# Mutating an antibody Fv against a bacterial response regulator

The starting design was an antibody Fv modelled against a bacterial two-component system response regulator. Every structure and binding outcome here was computed rather than measured.

Target sequence: MTELPIDENTPRILIVEDEPKLGQLLIDYLRAASYAPTLINHGDKVLPYVRQTPPDLILLDLMLPGTDGLTLCREIRRFSDIPIVMVTAKIEEIDRLLGLEIGADDYICKPYSPREVVARVKNHFAPL

Starting Fv: VH: QITLKESGPTLVKPTQTLTLTCTVSGFSLTRYSVHWIRQPPGKALEWLGVIKRLDTTQYNAAFMSRLTITKDNSKNQVVLTMNNMDPVDTATYYCARLLTRIIALDYWGQGTLVTVSS VL: DIQMTQSPSSLSASVGDRVTITCKASQDIENWLAWYQQKPGKAPKLLIYDASTRYTGVPDRFSGSGYGTDFTFTISSLQPEDIATYFCQQYYDRPLTFGQGTKLEIK

Here is the predicted structure of the unmutated complex.
Amino acid sequence: MTELPIDENTPRILIVEDEPKLGQLLIDYLRAASYAPTLINHGDKVLPYVRQTPPDLILLDLMLPGTDGLTLCREIRRFSDIPIVMVTAKIEEIDRLLGLEIGADDYICKPYSPREVVARVKNHFAPL
Amino acid sequence: QITLKESGPTLVKPTQTLTLTCTVSGFSLTRYSVHWIRQPPGKALEWLGVIKRLDTTQYNAAFMSRLTITKDNSKNQVVLTMNNMDPVDTATYYCARLLTRIIALDYWGQGTLVTVSS
Amino acid sequence: DIQMTQSPSSLSASVGDRVTITCKASQDIENWLAWYQQKPGKAPKLLIYDASTRYTGVPDRFSGSGYGTDFTFTISSLQPEDIATYFCQQYYDRPLTFGQGTKLEIK
């Protein structure tokens, strides 16, 4: 069998965020960093999308209409190793989420700069 | 050339702890998850668990009380530790990498037979 | 857990024959199914994933089909080098689970 490459072509980033202006801002910054972002603004649409069109990384807001981010993270881990970066409004929630062992790979607390988000995404794809 | 190779003891006594090392080459543990699978003689393969790129783990519930998977990215090693071995744990143990984040296992080690008996 | 039931358990066929192996899932797994070849003392090799997609470098005589619960693996014209055990695996839901295998022999 031939060696499969590390996927360094345009990585697909799923943004799960219900605030339209923040979602668009993240799209713009991730595109400028040569990623391929997709935005989903309702929790109920996430699992079908991930199964059908698996992204290379998920930015997952904790608070969503429909299925919430905690539930989504647990459900995605039933079938996937895709990196999940959880986004939360409060830093003390990070300790609670870690105690629940939901399977997230990283956490970002709001408010954040879009540049910080891009830097975290780059760390997940850094070549070595 | 991508390779994985399992190493460790081939004979373990009941109640002892098994430690197996998977040494990988041709890819980075910072980019690929590594899974552990075993095959008891004459039976189907059983998935044990995975260690992901960022060191998080997930275990088969049937084994999670006595199973630990760790890794050292700089040594290209993934380590399986299984406590309280029993003769029913006699199997060939494989490490394998995932083709993509949710697709099947494309590269497997040759496997190592571990016998559990007194 | 999703059970994978594979049949037959063993199979004997002549060079040039069409060989068919089936795999049944205990629940709907869509097309999230792989087929592997394993020769004695060797590592498993991935042949088919997503039920019907051939992995890189796999000869055209190997194919797969199915969706949902019923899956078929076919060797269109058996070659001497195809002696092996073949098994299916689902990756729809964890734990990952495998068929018991089909030992294929040449007459």
């Amino acid at each position: 069998m031939t060696e499969l490459p590390i996927d360094e072509n345009t990585p697909r980033i799923l943004i799960v965020e219900d605030e339209p202006k923040l979602g668009q801002l993240l799209i713009d910054y991730l595109r400028a960093a040569s990623y391929a972002p997709t935005l989903i603004n309702h929790g109920d649409k996430v699992l079908p999308y991930v199964r059908q069109t698996p992204p290379d990384l998920i930015l997952l807001d904790l608070m969503l209409p429909g299925t919430d981010g905690l539930t989504l993270c647990r459900e995605i881990r039933r079938f996937s190793d895709i990196p999940i970066v959880m986004v939360t409004a409060k830093i003390e929630e990070i300790d609670r989420l870690l105690g629940l062992e939901i399977g997230a790979d990283d956490y970002i607390c709001k408010p954040y700069s879009p540049r910080e988000v891009v830097a975290r995404v780059k760390n997940h794809f850094a070549p070595l | 050339q991508i390779t994985l190779k399992e190493s460790g003891p081939t004979l373990v006594k009941p109640t002892q702890t098994l430690t197996l090392t998977c040494t990988v080459s041709g890819f980075s543990l910072t980019r690929y998850s590594v899974h552990w699978i075993r095959q008891p003689p004459g039976k189907a393969l059983e998935w044990l668990g995975v260690i992901k790129r960022l060191d998080t783990t997930q275990y088969n519930a049937a084994f999670m009380s006595r199973l630990t998977i760790t890794k050292d990215n700089s040594k290209n090693q993934v380590v399986l530790t299984m406590n309280n071995m029993d003769p029913v744990d006699t199997a060939t143990y494989y490490c394998a990498r995932l083709l993509t984040r949710i697709i099947a296992l494309d590269y497997w080690g040759q496997g190592t037979l571990v016998t559990v008996s007194s | 857990d999703i059970q994978m039931t594979q049949s037959p358990s063993s199979l004997s066929a002549s060079v040039g024959d069409r060989v068919t192996i089936t795999c049944k899932a205990s629940q709907d797994i869509e097309n999230w199914l792989a087929w592997y070849q394993q020769k004695p003392g060797k590592a498993p090799k991935l042949l088919i994933y997503d039920a019907s997609t051939r992995y890189t470098g796999v000869p055209d005589r190997f194919s797969g089909s199915g969706y949902g619960t019923d899956f078929t693996f076919t060797i269109s014209s058996l070659q001497p080098e195809d002696i092996a055990t073949y098994f299916c695996q689902q990756y729809y839901d964890r734990p990952l689970t495998f068929g018991q295998g089909t030992k294929l022999e040449i007459k």

Binder residues are labelled VH or VL and numbered sequentially along each chain. Residues without a label belong to the target.

The Fv sat over the target's Arg77 to Ile82 stretch, where a helix gives way to a loop. Asp81 took hydrogen bonds from VH Ser33 and VH His35 and formed a salt bridge with VL Arg94. CDR-H2 reached toward Asp105 and His124, CDR-H3 met Asp56, Phe79 and Ile82, and VL lay against Arg51 and Arg78. This design served as the first lead.

## VH R101G

Taken alone, VH R101G was predicted to bind far less tightly than the starting design. VH Arg101 had formed a salt bridge with Asp56, packed against Ile82 and shared a backbone hydrogen bond with Asp81. The variant could not be placed reliably, but glycine presumably sacrificed the charge pairing and loosened CDR-H3. Arginine stayed.

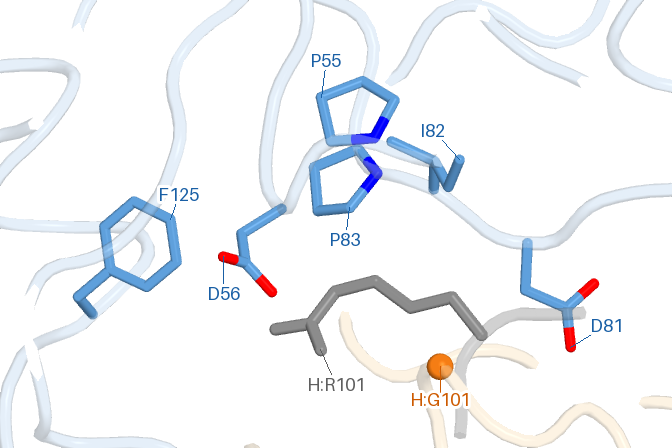
VH R101G laid onto the earlier pose near Asp56, Asp81 and Ile82, with the old side chain gray, the new residue orange and target residues blue. Here and below, any dashes link polar atoms that lie close in one sampled model; some don't hold up in repeat predictions, and the text doesn't count them.

## VH I103N

The Fv carrying VH I103N outperformed the starting design in predicted binding and became the current lead. Isoleucine had made no lasting contact, whereas asparagine's amide hydrogen-bonded to the Phe79 backbone. The pose also shifted, and VH Lys52 gained a salt bridge with Asp105, so the benefit may have extended beyond the new bond.

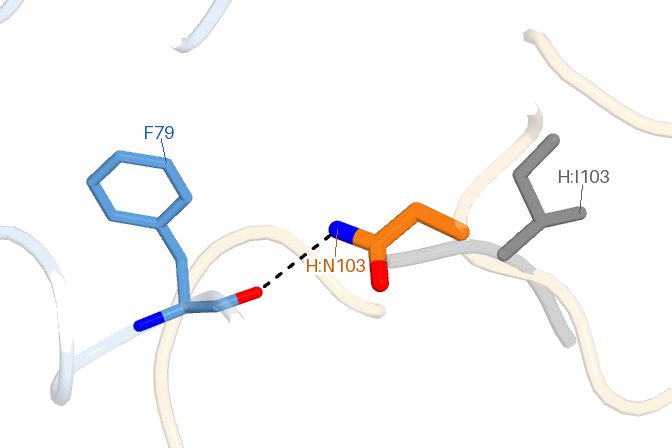
VH I103N beside the target's Phe79.

## VH T56Y

VH T56Y impaired modelled binding and was set aside. Threonine had hydrogen-bonded to Asp105, while tyrosine rested against Gly103 instead. The long aromatic side chain probably carried its hydroxyl out of position, a loss that added packing between VL Arg94 and Phe79 did not offset.

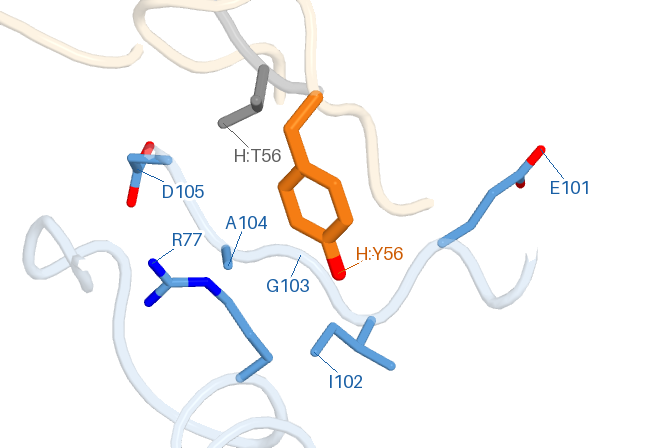
VH T56Y near the target's Gly103 and Asp105.

## VH K52R

With VH K52R, binding was expected to be better, and the mutation joined the current lead. Lysine had touched Asp81 but formed its salt bridge with Asp105. Arginine bridged to Asp81 and added packing against Arg77, whose positive charge remained close, while VH Arg101 settled against Asp56. The broad guanidinium group likely suited this spot better than lysine's amine.

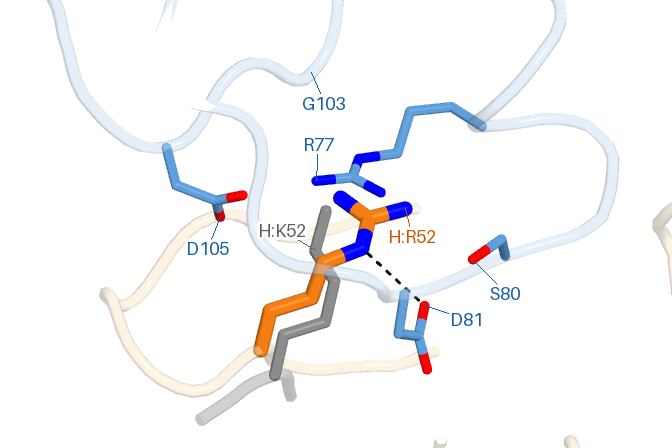
VH K52R among the target's Arg77, Asp81 and Asp105.

## VH S28Q

Once VH S28Q was introduced, the predicted interaction stayed about as strong, and serine was retained. The longer glutamine packed against Leu128, which serine had only grazed, but VH Arg101 lost its packing on Asp56. The two changes may have cancelled out.

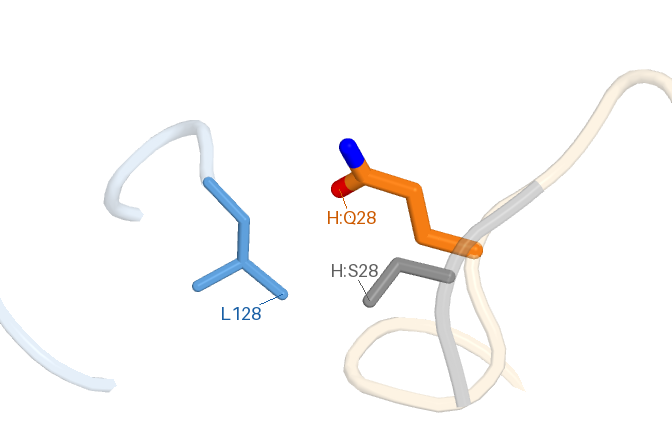
VH S28Q beside the target's Leu128.

## VH Q58V

On its own, VH Q58V was predicted to bind far less tightly than the current lead and was dropped. Glutamine had hydrogen-bonded to the Arg77 backbone, but the short, nonpolar valine found no stable contact. VH Arg52 also lost its salt bridge with Asp81, and VH Arg101 lost both a hydrogen bond to the Glu8 backbone and its packing on Asp56. The glutamine may have helped align the wider interface.

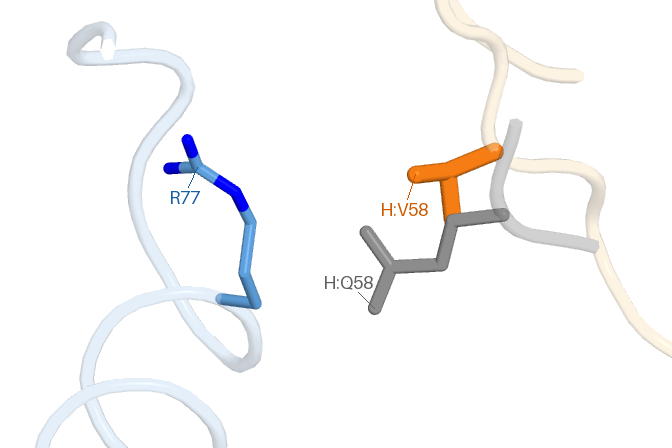
VH Q58V beside the target's Arg77.

## VH R53Q

The variant carrying VH R53Q surpassed the current lead in computed binding and replaced it. Glutamine kept arginine's packing against Pro83 but gave up its hydrogen bond to the His124 backbone. Elsewhere, VH Thr56 gained packing on Asp105 and VL Asp93 on Arg78, while VH Arg101 lost its packing on Asp56 and VH Asn103 its bond to Phe79. This mixed exchange did not clearly explain the gain.

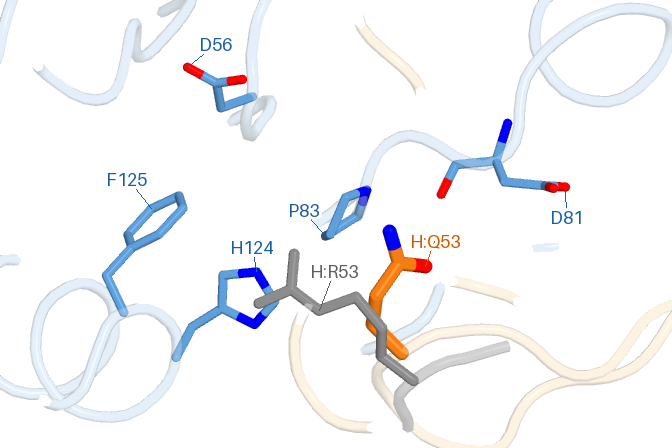
VH R53Q near the target's Pro83 and His124.

## VH R31M

VH R31M hardly moved predicted binding and was not kept. Methionine preserved the packing against Phe125 without arginine's hydrogen bond to that residue's backbone, while VH Thr30 and VH Asn73 came to rest on Leu128. Either the bond mattered little or the new packing made up for it.

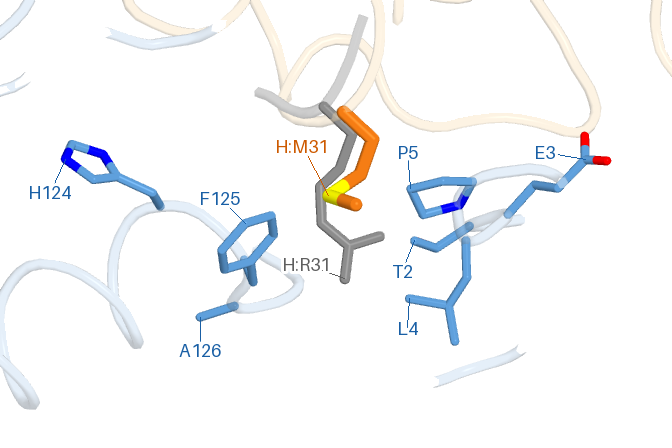
VH R31M near the target's His124, Phe125 and Ala126.

## VH L54N

With VH L54N, binding was expected to be poorer, so leucine stayed. Asparagine still lay against Asp105 and added a hydrogen bond to the Ala104 backbone. However, VH Gln53 lost its packing on Pro83, and VH Thr56 lost its bond and packing with Asp105. The new bond seemingly came at the neighbours' expense.

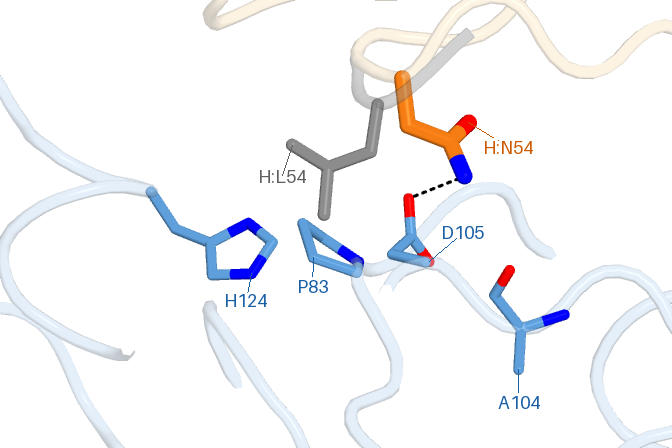
VH L54N near the target's Pro83, Ala104 and Asp105.

## VL Y92W

After VL Y92W was introduced, modelled affinity was essentially unaltered, and tyrosine remained. Both residues packed against Arg51 and hydrogen-bonded to it through their own backbone, so either aromatic side chain appeared adequate. VL Asp93 lost its packing on Arg78 at no evident cost.

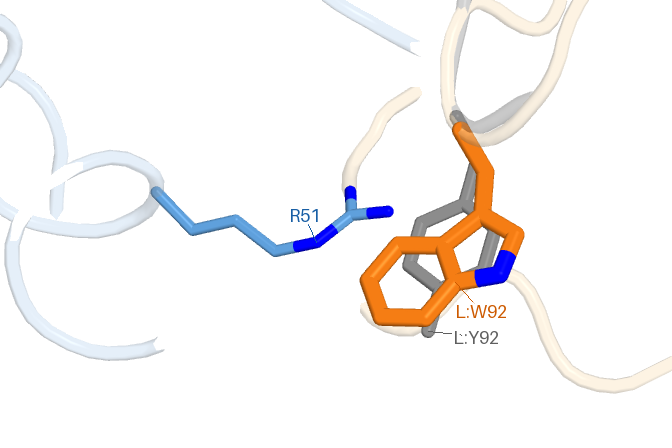
VL Y92W beside the target's Arg51.

## VH Q58E

By itself, VH Q58E was predicted to bind less tightly than the current lead and was discarded. Glutamate only brushed Arg77, losing the hydrogen bond to its backbone. Packing also disappeared between VH Thr100 and Asp81 and between VL Asp93 and Arg78. Glutamate has glutamine's length but, like valine, lacks its side-chain hydrogen-bond donor, which could explain both results.

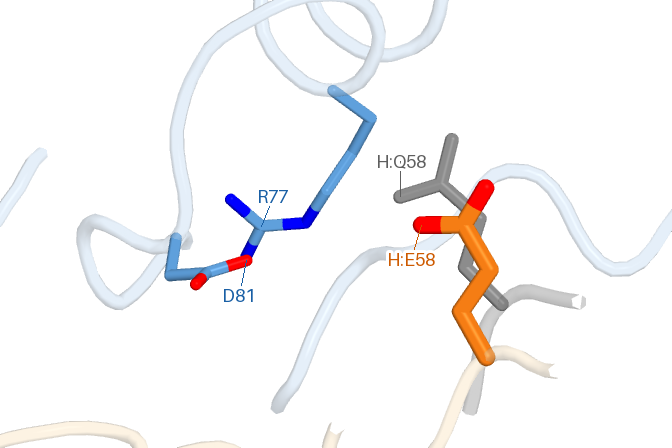
VH Q58E near the target's Arg77 and Asp81.

## VH N103M

The Fv carrying VH N103M roughly matched the current lead in predicted binding, so asparagine was kept. By this stage VH Asn103 only skimmed Pro54, Phe79 and Ser80. Methionine packed against Pro54 and Phe79, while VH Thr100 lost its packing on Asp81. A flexible nonpolar side chain apparently served as well as the amide.

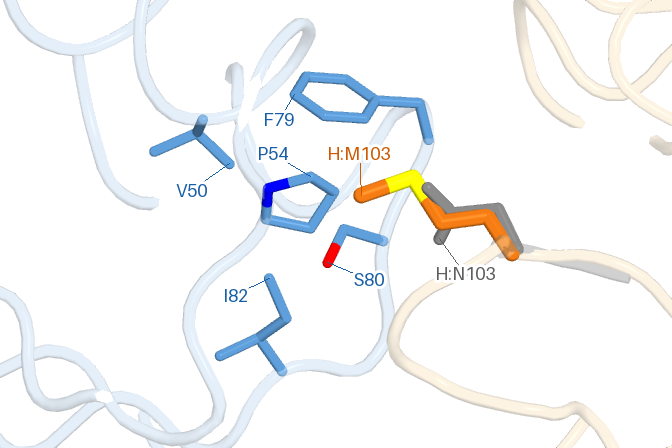
VH N103M near the target's Pro54, Phe79 and Ser80.

## VH T57K

VH T57K made no real difference to computed binding and was left out. Neither threonine nor lysine engaged the target consistently, which probably explains why the added charge went unnoticed.

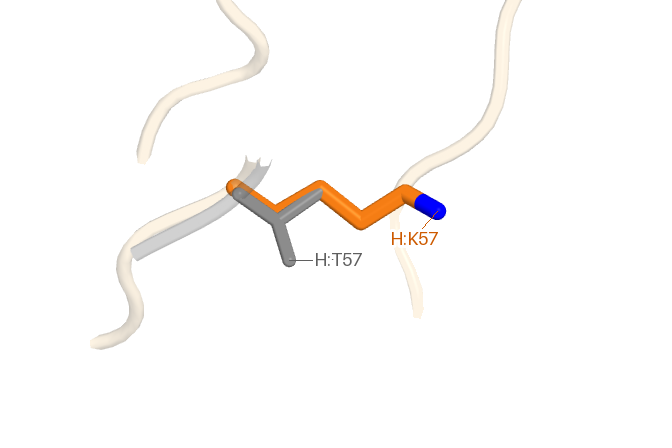
VH T57K, with no target residue close enough to draw.

## VH R52G

With VH R52G, binding was expected to be poorer, and arginine was retained. Glycine gave up the salt bridge with Asp81 and the packing against Arg77 and Asp81. Surrounding contacts rearranged too, with VH Thr56 packing on Gly103 in place of Asp105. Removing a positive charge near Arg77 apparently did not repay those losses.

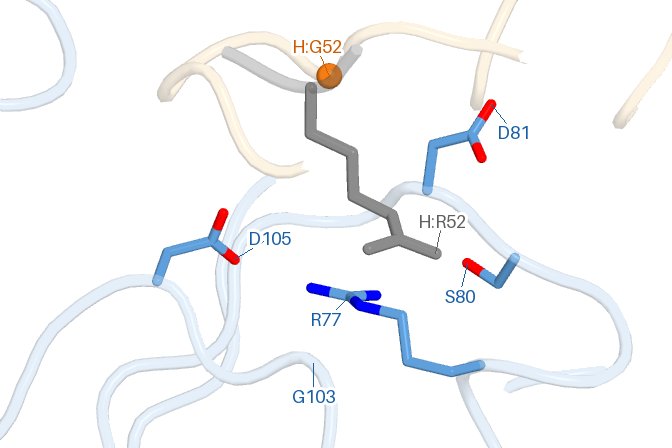
VH R52G among the target's Arg77, Asp81 and Asp105.

## VH L54I

Once VH L54I was introduced, the predicted interaction weakened, and leucine again stayed. Isoleucine kept the packing against Asp105 and added His124, so the contacts did not account for the decline. Together with the asparagine result, it suggested a preference for leucine's particular shape and nonpolar character.

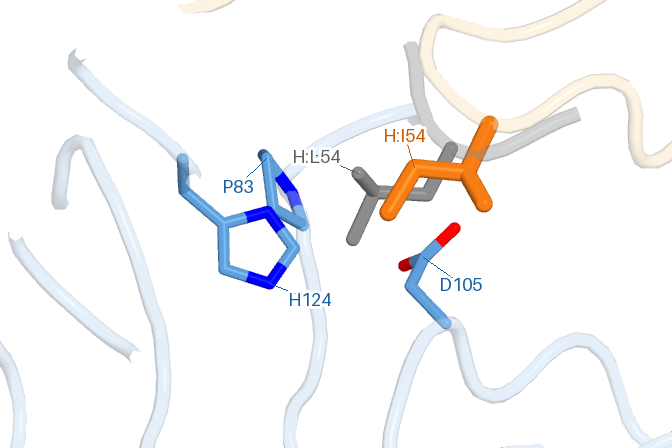
VH L54I near the target's Pro83, Asp105 and His124.

## VH V50I

Taken alone, VH V50I was predicted to bind less tightly than the current lead and was not adopted. Both side chains made only glancing contact with Asp81. The extra methylene may have crowded its neighbours, though no contact change confirmed this.

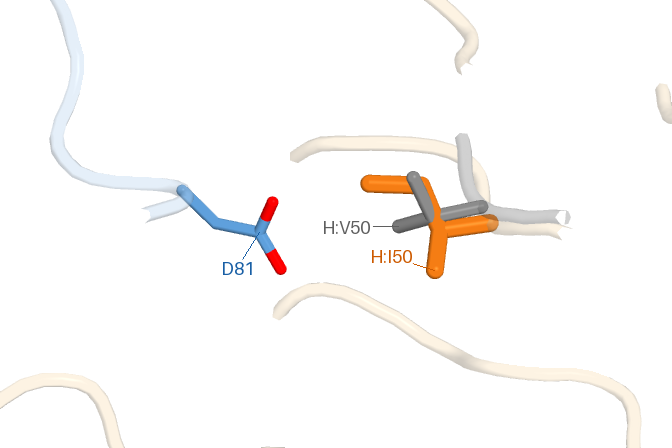
VH V50I beside the target's Asp81.

## VL D93L

The variant carrying VL D93L was on a par with the current lead in modelled binding, and aspartate remained. Leucine kept the packing against Arg78 without the salt bridge, suggesting that this charge pair offered little net advantage over nonpolar contact.

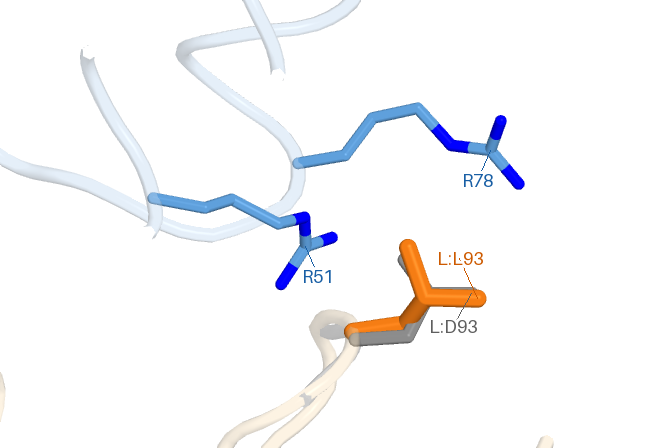
VL D93L near the target's Arg51 and Arg78.

## VH K52R/R53Q/I103N

The best design of the series carried VH K52R/R53Q/I103N. Its predicted binding was far better than the starting design's, and its interface was modelled with confidence.

Final Fv: VH: QITLKESGPTLVKPTQTLTLTCTVSGFSLTRYSVHWIRQPPGKALEWLGVIRQLDTTQYNAAFMSRLTITKDNSKNQVVLTMNNMDPVDTATYYCARLLTRINALDYWGQGTLVTVSS VL: DIQMTQSPSSLSASVGDRVTITCKASQDIENWLAWYQQKPGKAPKLLIYDASTRYTGVPDRFSGSGYGTDFTFTISSLQPEDIATYFCQQYYDRPLTFGQGTKLEIK

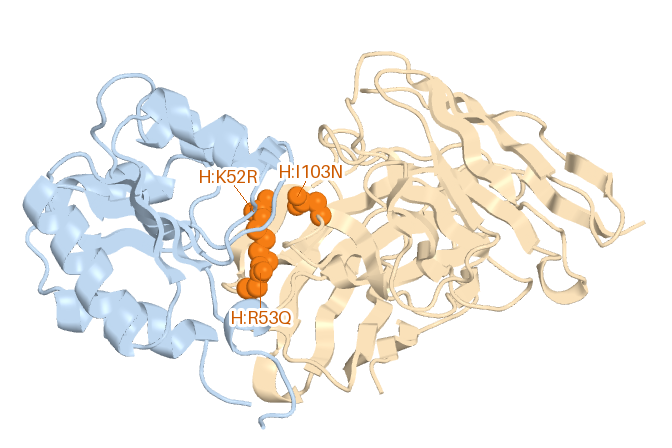
The final complex, with the target pale blue, the binder pale orange and the VH K52R/R53Q/I103N side chains as orange spheres.

## What this target wants from a binder

The predictions favored surrounding Asp81 with polar partners: salt bridges from VH Arg52 and VL Arg94, and hydrogen bonds from VH Ser33 and VH His35. At VH 52, arginine ranked above both lysine and glycine. The largest losses came from replacing VH Arg101, which paired with Asp56, with glycine, and VH Gln58, which bonded to the Arg77 backbone, with valine.

Near Pro83 and Asp105, the models preferred glutamine at VH 53, leucine at VH 54 and threonine's short hydroxyl side chain at VH 56. Beside Phe79, asparagine at VH 103 improved on isoleucine, and methionine later did about as well. The mutations tried at VH 28, 31 and 57 and at VL 92 and 93 were tolerated without benefit.

The predictions argued against stripping the arginines at VH 52 and 101, giving up the amide at VH 58, adding bulk at VH 50 or 56, and swapping VH Leu54 even for its isomer. An extra contact alone was no guarantee of better predicted binding.